The target was a Nudix hydrolase domain-containing protein from Candidatus Magasanikbacteria.

Target sequence: MKTIIAAGPVIIENEKVLLNKEQKDYGITRWLFPGGKKENNETPEETCTREVKEEMGIDIEIIRPLNTIERDDGDIHWILYHFLARRIGEIKPGVDIVEWGWFDIYHLPSDCSPNVITIINEYKNML

Starting nanobody, numbered sequentially along the chain: QVQLVESGGGLVQAGGSLRLSCAVSGRTSSIGSMGWFRQAPGKEREFVAGIFWIGGGTYVADSAKGRFTISRDNAKNSVYLQMDSLKPEDTALYYCAADVGDDQYIFLDEKDYNYWGQGTQVTVSS

Here is the predicted structure of the unmutated complex.
Amino acid sequence: MKTIIAAGPVIIENEKVLLNKEQKDYGITRWLFPGGKKENNETPEETCTREVKEEMGIDIEIIRPLNTIERDDGDIHWILYHFLARRIGEIKPGVDIVEWGWFDIYHLPSDCSPNVITIINEYKNML
Amino acid sequence: QVQLVESGGGLVQAGGSLRLSCAVSGRTSSIGSMGWFRQAPGKEREFVAGIFWIGGGTYVADSAKGRFTISRDNAKNSVYLQMDSLKPEDTALYYCAADVGDDQYIFLDEKDYNYWGQGTQVTVSS
Repeated sequence: MKTIIAAGPVIIENEKVLLNKEQKDYGITRWLFPGGKKENNETPEETCTREVKEEMGIDIEIIRPLNTIERDDGDIHWILYHFLARRIGEIKPGVDIVEWGWFDIYHLPSDCSPNVITIINEYKNML
Repeated sequence: QVQLVESGGGLVQAGGSLRLSCAVSGRTSSIGSMGWFRQAPGKEREFVAGIFWIGGGTYVADSAKGRFTISRDNAKNSVYLQMDSLKPEDTALYYCAADVGDDQYIFLDEKDYNYWGQGTQVTVSS
């Protein structure tokens, strides 16, 4: 079992969360938070900041961590770090982003990845 | 363990519409996503549209975007391809396909689909 660490920001403005869909070599993802895999000796915060810059063309200010989610996907054990964050700048989606948008946290798309549903529900419970 | 049967093909004038159906039976609970593929004479089979079994999100290939819509009827275990504004280059044998096991992607490559129907012919005359 290989462990992969990923991290991404949870950016919410006017009760809408920033989500994207990415084209991988093999397929199109569900709606996800921006984010991606840890590289080298990055902290999860550094991964989060780098990935959102790559995917959405923005810088961020991390406000605080949200829950970490672990899941298995075949032979891979994923550890997903989430950070509540504020965006700095205007969104310029990267070449692999096939869709993106702001989605009402009370009416998320039905094809969101499970971690999106879990994290947004926890965020709403803290309000 | 999953059986797929396409229907709804036929001959249609350019600019017309057709609705293809894919009846799905067997162990449908194992399905991650469904896709429509097509194969024109002398060409490789290519992805047309896909849909997540759970959640219903879709993706349509650029050549069909804005003209074709994929949908699912949960009650009938059927997947549909609504084809509007048909062009002669849409002439092909259309196949539905199912991916079992992985529910995180709509796969674009035919090799990732485990089950296939026999195909239904669509012919668009000018």

All structures and binding outcomes here were computed predictions, not laboratory measurements.

## Design 1: Q104M and F107P

Both edits lay in the binder's CDR3. Q104 only grazed target I28, T29, R30, S113 and P114, while F107 rested against target Y26.

The design was predicted to bind better than the start and became the baseline. M104 nestled against target R30, S113 and P114 and formed a backbone-to-backbone hydrogen bond with R30. P107 made little contact, and binder L108 lost its backbone bond to target Y26. Methionine's flexible, nonpolar side chain may have outweighed those losses, though neither edit was tested alone.

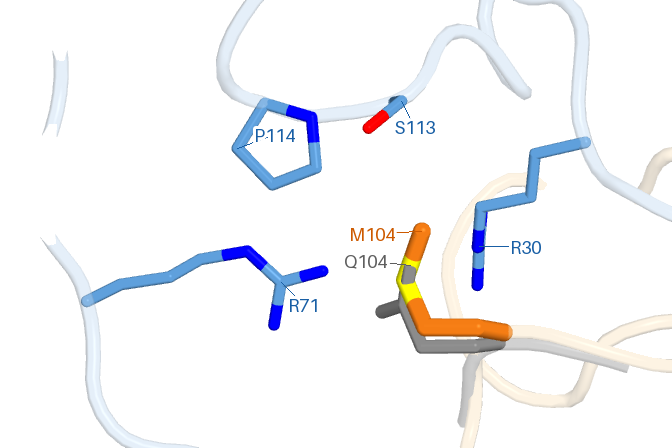
Q104M beside target R30, R71, S113 and P114, with the old side chain gray, the new one orange and target residues blue. Only one of the repeated predictions is pictured each time, with dashes for its possible hydrogen bonds; the discussion ignores those that don't recur across predictions.

## Design 2: D99N and G101K

These CDR3 edits removed a negative charge and added a positive one. Neither D99 nor G101 had steadily touched the target.

The result was superior by the score, and both edits entered the baseline. The new residues made no lasting contact either, so the contacts did not explain the gain.

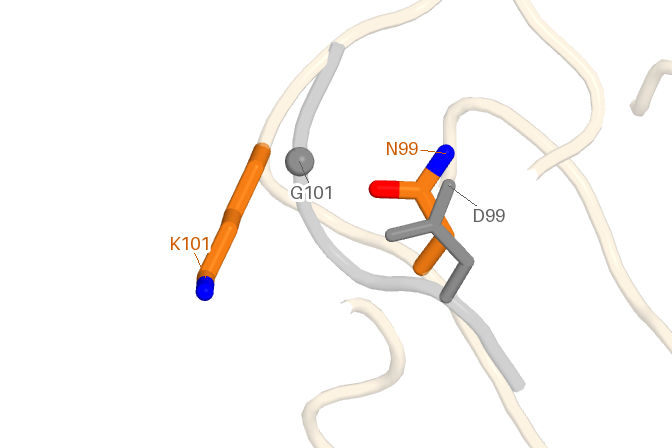
D99N and G101K, with no target residue near enough to draw.

## Design 3: G57R and Y59E

In CDR2, G57 brushed target K21 and D111, and Y59 lay against target I28 and V98.

This design was predicted to bind far worse, and the baseline stood. No reliable pose emerged. Glutamate probably suited the two nonpolar side chains poorly, and arginine may have needed more room than glycine left.

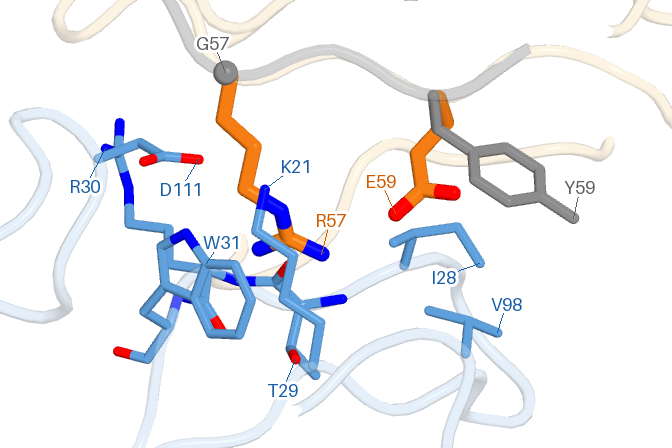
G57R and Y59E laid onto the earlier pose, with target K21, I28, T29, R30, W31, V98 and D111.

## Design 4: D103L and M104F

In CDR3, D103 had a backbone hydrogen bond with target R30, and M104 contacted target R30, S113 and P114.

By the score, the pair was far inferior and was dropped. L103 kept the hydrogen bond, but F104 lay against target D73 instead. The rigid ring may not have fitted methionine's site, and losing a negative charge near R30 could also have hurt.

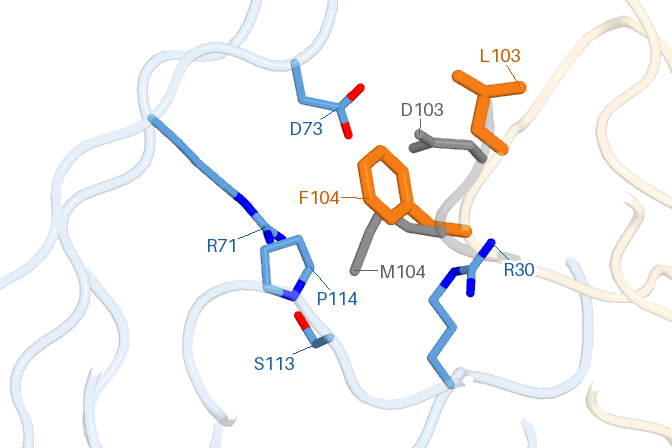
D103L and M104F with target R30, R71, D73, S113 and P114.

## Design 5: F52D and D102V

F52 in CDR2 leaned on target T29 and R30. D102 in CDR3 sat near the like charge of target D73.

Predicted binding was much worse, leaving the baseline unchanged. The binder could not be placed with confidence. Any relief of repulsion was perhaps outweighed by trading an aromatic surface for a small, charged one.

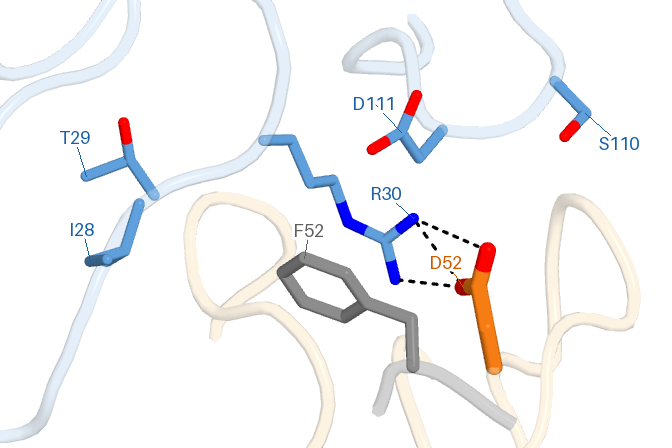
F52D with target I28, T29, R30, S110 and D111.

## Design 6: G55S and T58I

Within CDR2, G55 made a backbone hydrogen bond to target S110, while T58 scarcely reached target K21.

The design proved far inferior by the score and was set aside. S55 kept the bond and added contact with target D111, I58 stayed peripheral, and binder D103 gained a salt bridge to target R30. However, binder F52 traded target T29 for D111, binder I54 lost its bond to R30, and binder M104 left target S113. The added bulk may have shifted CDR2.

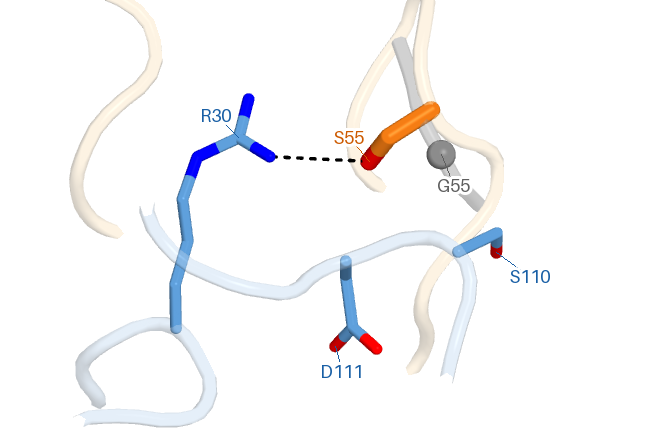
G55S with target R30, S110 and D111.

## Design 7: G55E and M104I

These edits replaced G55, bonded to target S110, and M104, seated against target R30, S113 and P114.

The variant was predicted to bind far worse, so neither was kept. E55 retained its bond, and both it and binder D103 formed salt bridges with R30. Yet I104 only skimmed the target, binder F52 again exchanged target T29 for D111, and binder I54 lost its R30 bond. That repeated shift suggested that a side chain at 55 disturbed the loop, although branched isoleucine may also have fitted badly.

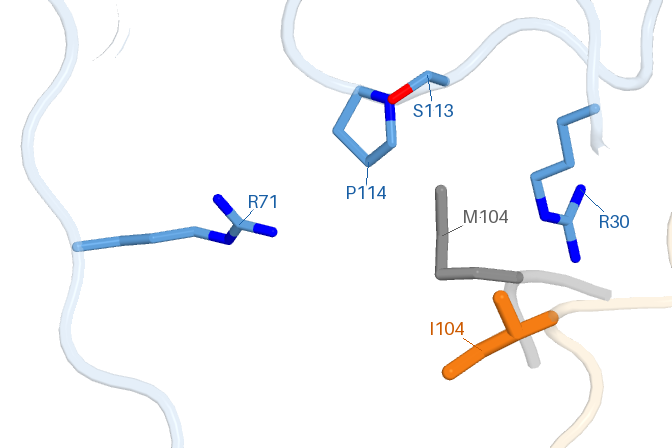
M104I with target R30, R71, S113 and P114.

## Design 8: Y59I and Y105H

Y59 covered target I28 and V98, while Y105 in CDR3 lay along target K24, G27 and T29.

The score rated this design far inferior, and the baseline held. Its pose was uncertain. Both replacements were smaller than tyrosine and plausibly covered too little surface.

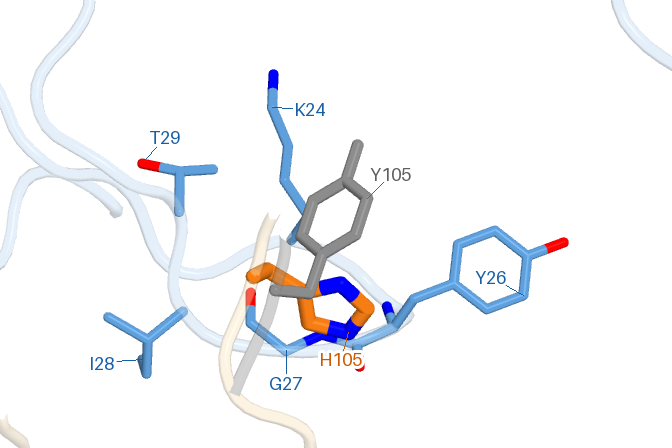
Y105H laid onto the earlier pose, with target K24, Y26, G27, I28 and T29.

## Design 9: Y59S and Y105S

The same tyrosines, one on target I28 and V98 and the other on target K24, G27 and T29, became serines.

Binding was predicted to be far worse, and the edits were discarded. No dependable pose was found. Serine kept a hydroxyl but lacked the ring, so lost packing at either site was a likely cause.

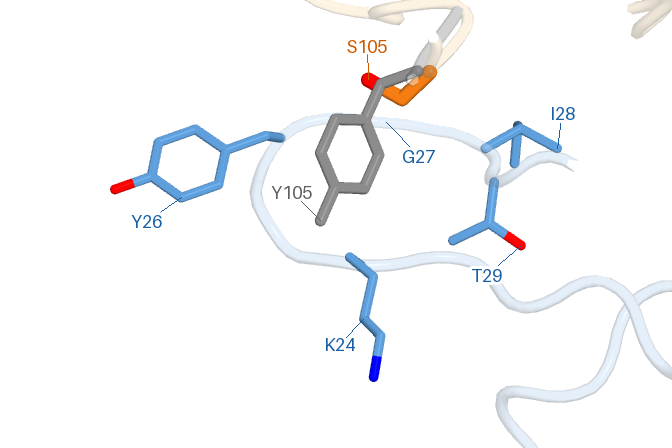
Y105S laid onto the earlier pose, with target K24, Y26, G27, I28 and T29.

## Design 10: F52Y and D103H

Both original residues met target R30, D103 through a backbone hydrogen bond and F52 through packing that extended to target T29.

This pair was far inferior by the score and went no further. Without a trustworthy pose, the cause stayed open. The added hydroxyl may have been hard to bury, or histidine may have suited R30 less than aspartate did.

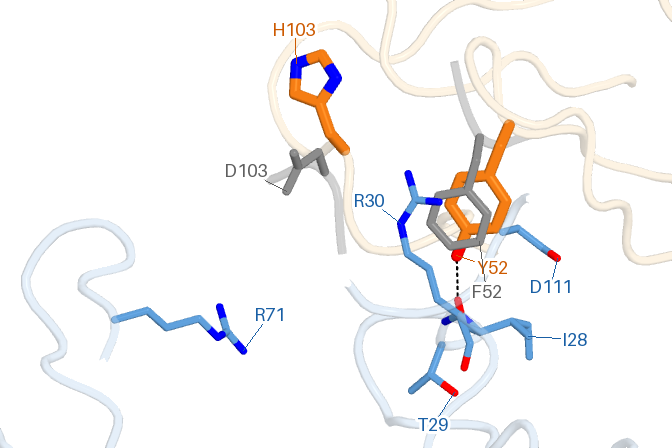
F52Y and D103H with target I28, T29, R30, R71 and D111.

## Design 11: Y59M and I106Y

Y59 rested on target I28 and V98, and I106 in CDR3 paired its backbone with that of I28.

The design was predicted to bind much worse than the baseline, which was retained. Its placement was unresolved. A bulky tyrosine might have disrupted the backbone pairing, or methionine might have been a poor substitute for a flat ring.

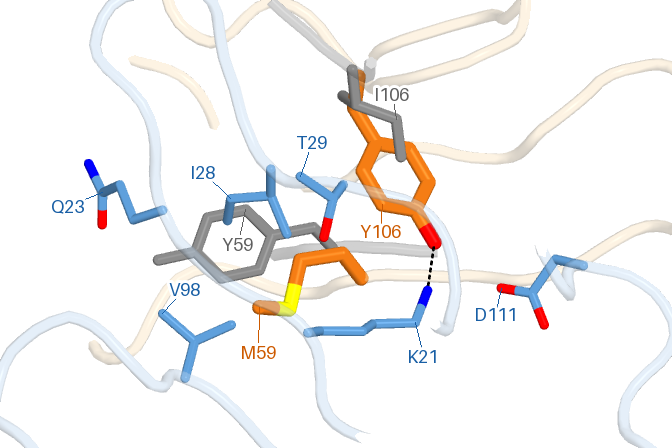
Y59M and I106Y with target K21, Q23, I28, T29, V98 and D111.

## Design 12: D109K and N114D

Neither binder D109 nor N114, both in CDR3, had a persistent target contact.

The design came out superior by the score, and both edits joined the baseline. K109 lightly touched target D25, while D114 still had no steady partner. A positive charge replacing a negative one near D25 may have helped, but so faint a contact was weak evidence.

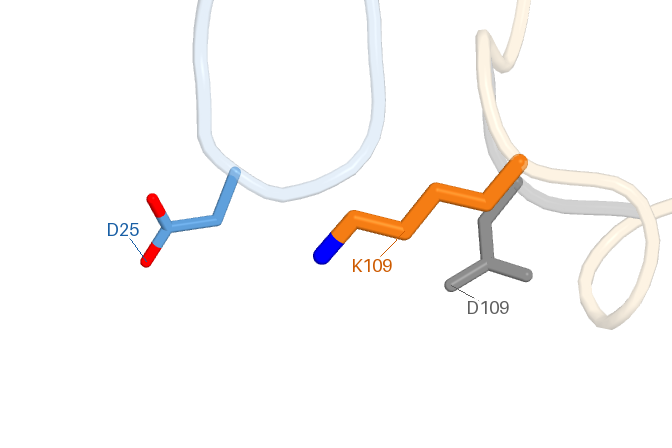
D109K with target D25.

## Design 13: Y59W and P107L

Y59 sat on target I28 and V98, while P107 just brushed target Y26 and G27.

Predicted binding was about the same, so the baseline stayed. W59 kept both contacts and reached target E99. L107 remained marginal, but binder L108 regained its backbone bond to Y26 and settled against Y26 and G27. A larger aromatic at 59 thus seemed tolerated, though the extra contacts brought no clear benefit.

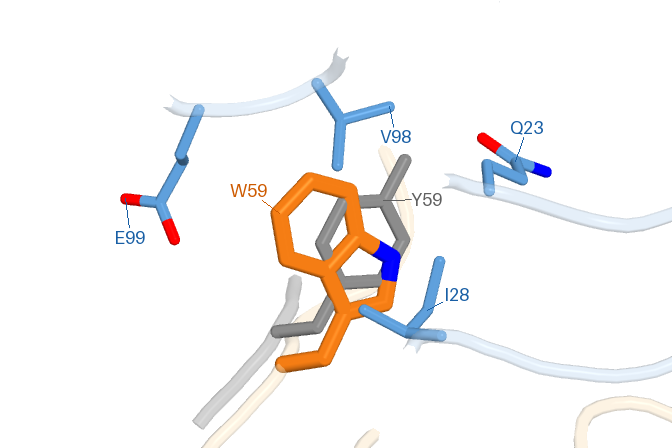
Y59W with target Q23, I28, V98 and E99.

## Design 14: G57K and Y105F

G57 lay at the edge of target K21 and D111, and Y105 now contacted target Y26, G27 and T29.

Far inferior by the score, this design was not carried forward. It had no convincing pose. Lysine may have crowded the glycine site, or the tyrosine hydroxyl may have mattered.

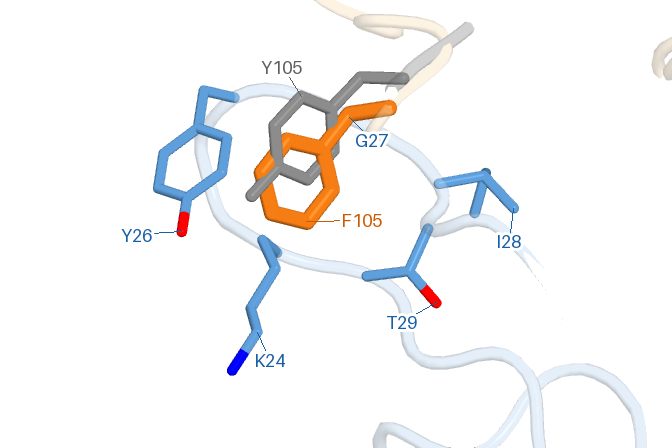
Y105F with target K24, Y26, G27, I28 and T29.

## Design 15: I54L and G57Y

In CDR2, I54 had a backbone hydrogen bond to target R30, and G57 grazed target K21 and D111.

The pair was predicted to bind far worse, and the baseline remained. As with every replacement of G57, no reliable pose resulted. That suggested a need for glycine's small size or flexibility, although a second edit was always present.

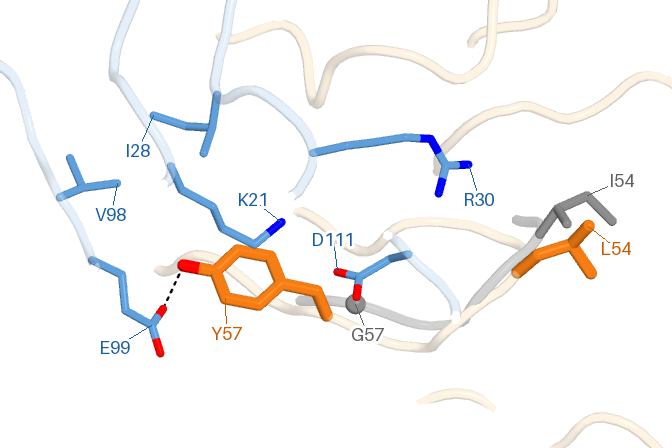
I54L and G57Y with target K21, I28, R30, V98, E99 and D111.

## What the predictions favored

Design 12 was the best overall. Carrying D99N, G101K, Q104M, F107P, D109K and N114D, it had a confidently modelled interface and was predicted to bind far better than the start.

Final sequence: QVQLVESGGGLVQAGGSLRLSCAVSGRTSSIGSMGWFRQAPGKEREFVAGIFWIGGGTYVADSAKGRFTISRDNAKNSVYLQMDSLKPEDTALYYCAANVKDDMYIPLKEKDYDYWGQGTQVTVSS

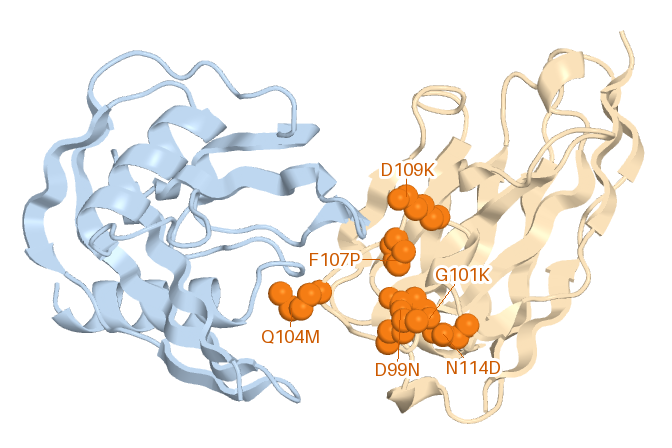
The final complex, with the target pale blue, the binder pale orange and side chains differing from the start as orange spheres.

Because edits came in pairs, preferences at single positions remained inferences. In CDR2, the predictions favored phenylalanine at 52 against target T29 and R30, a large aromatic at 59 over target I28 and V98, and glycines at 55 and 57. Binder I54 and G55 supplied backbone bonds to target R30 and S110.

In CDR3, they favored aspartate at 103 beside target R30, flexible methionine at 104 against target R30, S113 and P114, and tyrosine at 105 along target Y26, G27 and T29. Binder I106 paired with the backbone of target I28, and nonpolar L108 covered target Q23 and I28.

Overall, the predictions favored adjusting charge at CDR3 positions outside this core. They argued against enlarging the CDR2 glycines, removing the rings at 52, 59 or 105, placing rigid or branched residues at 104, and gaining salt bridges at the expense of existing packing and backbone bonds.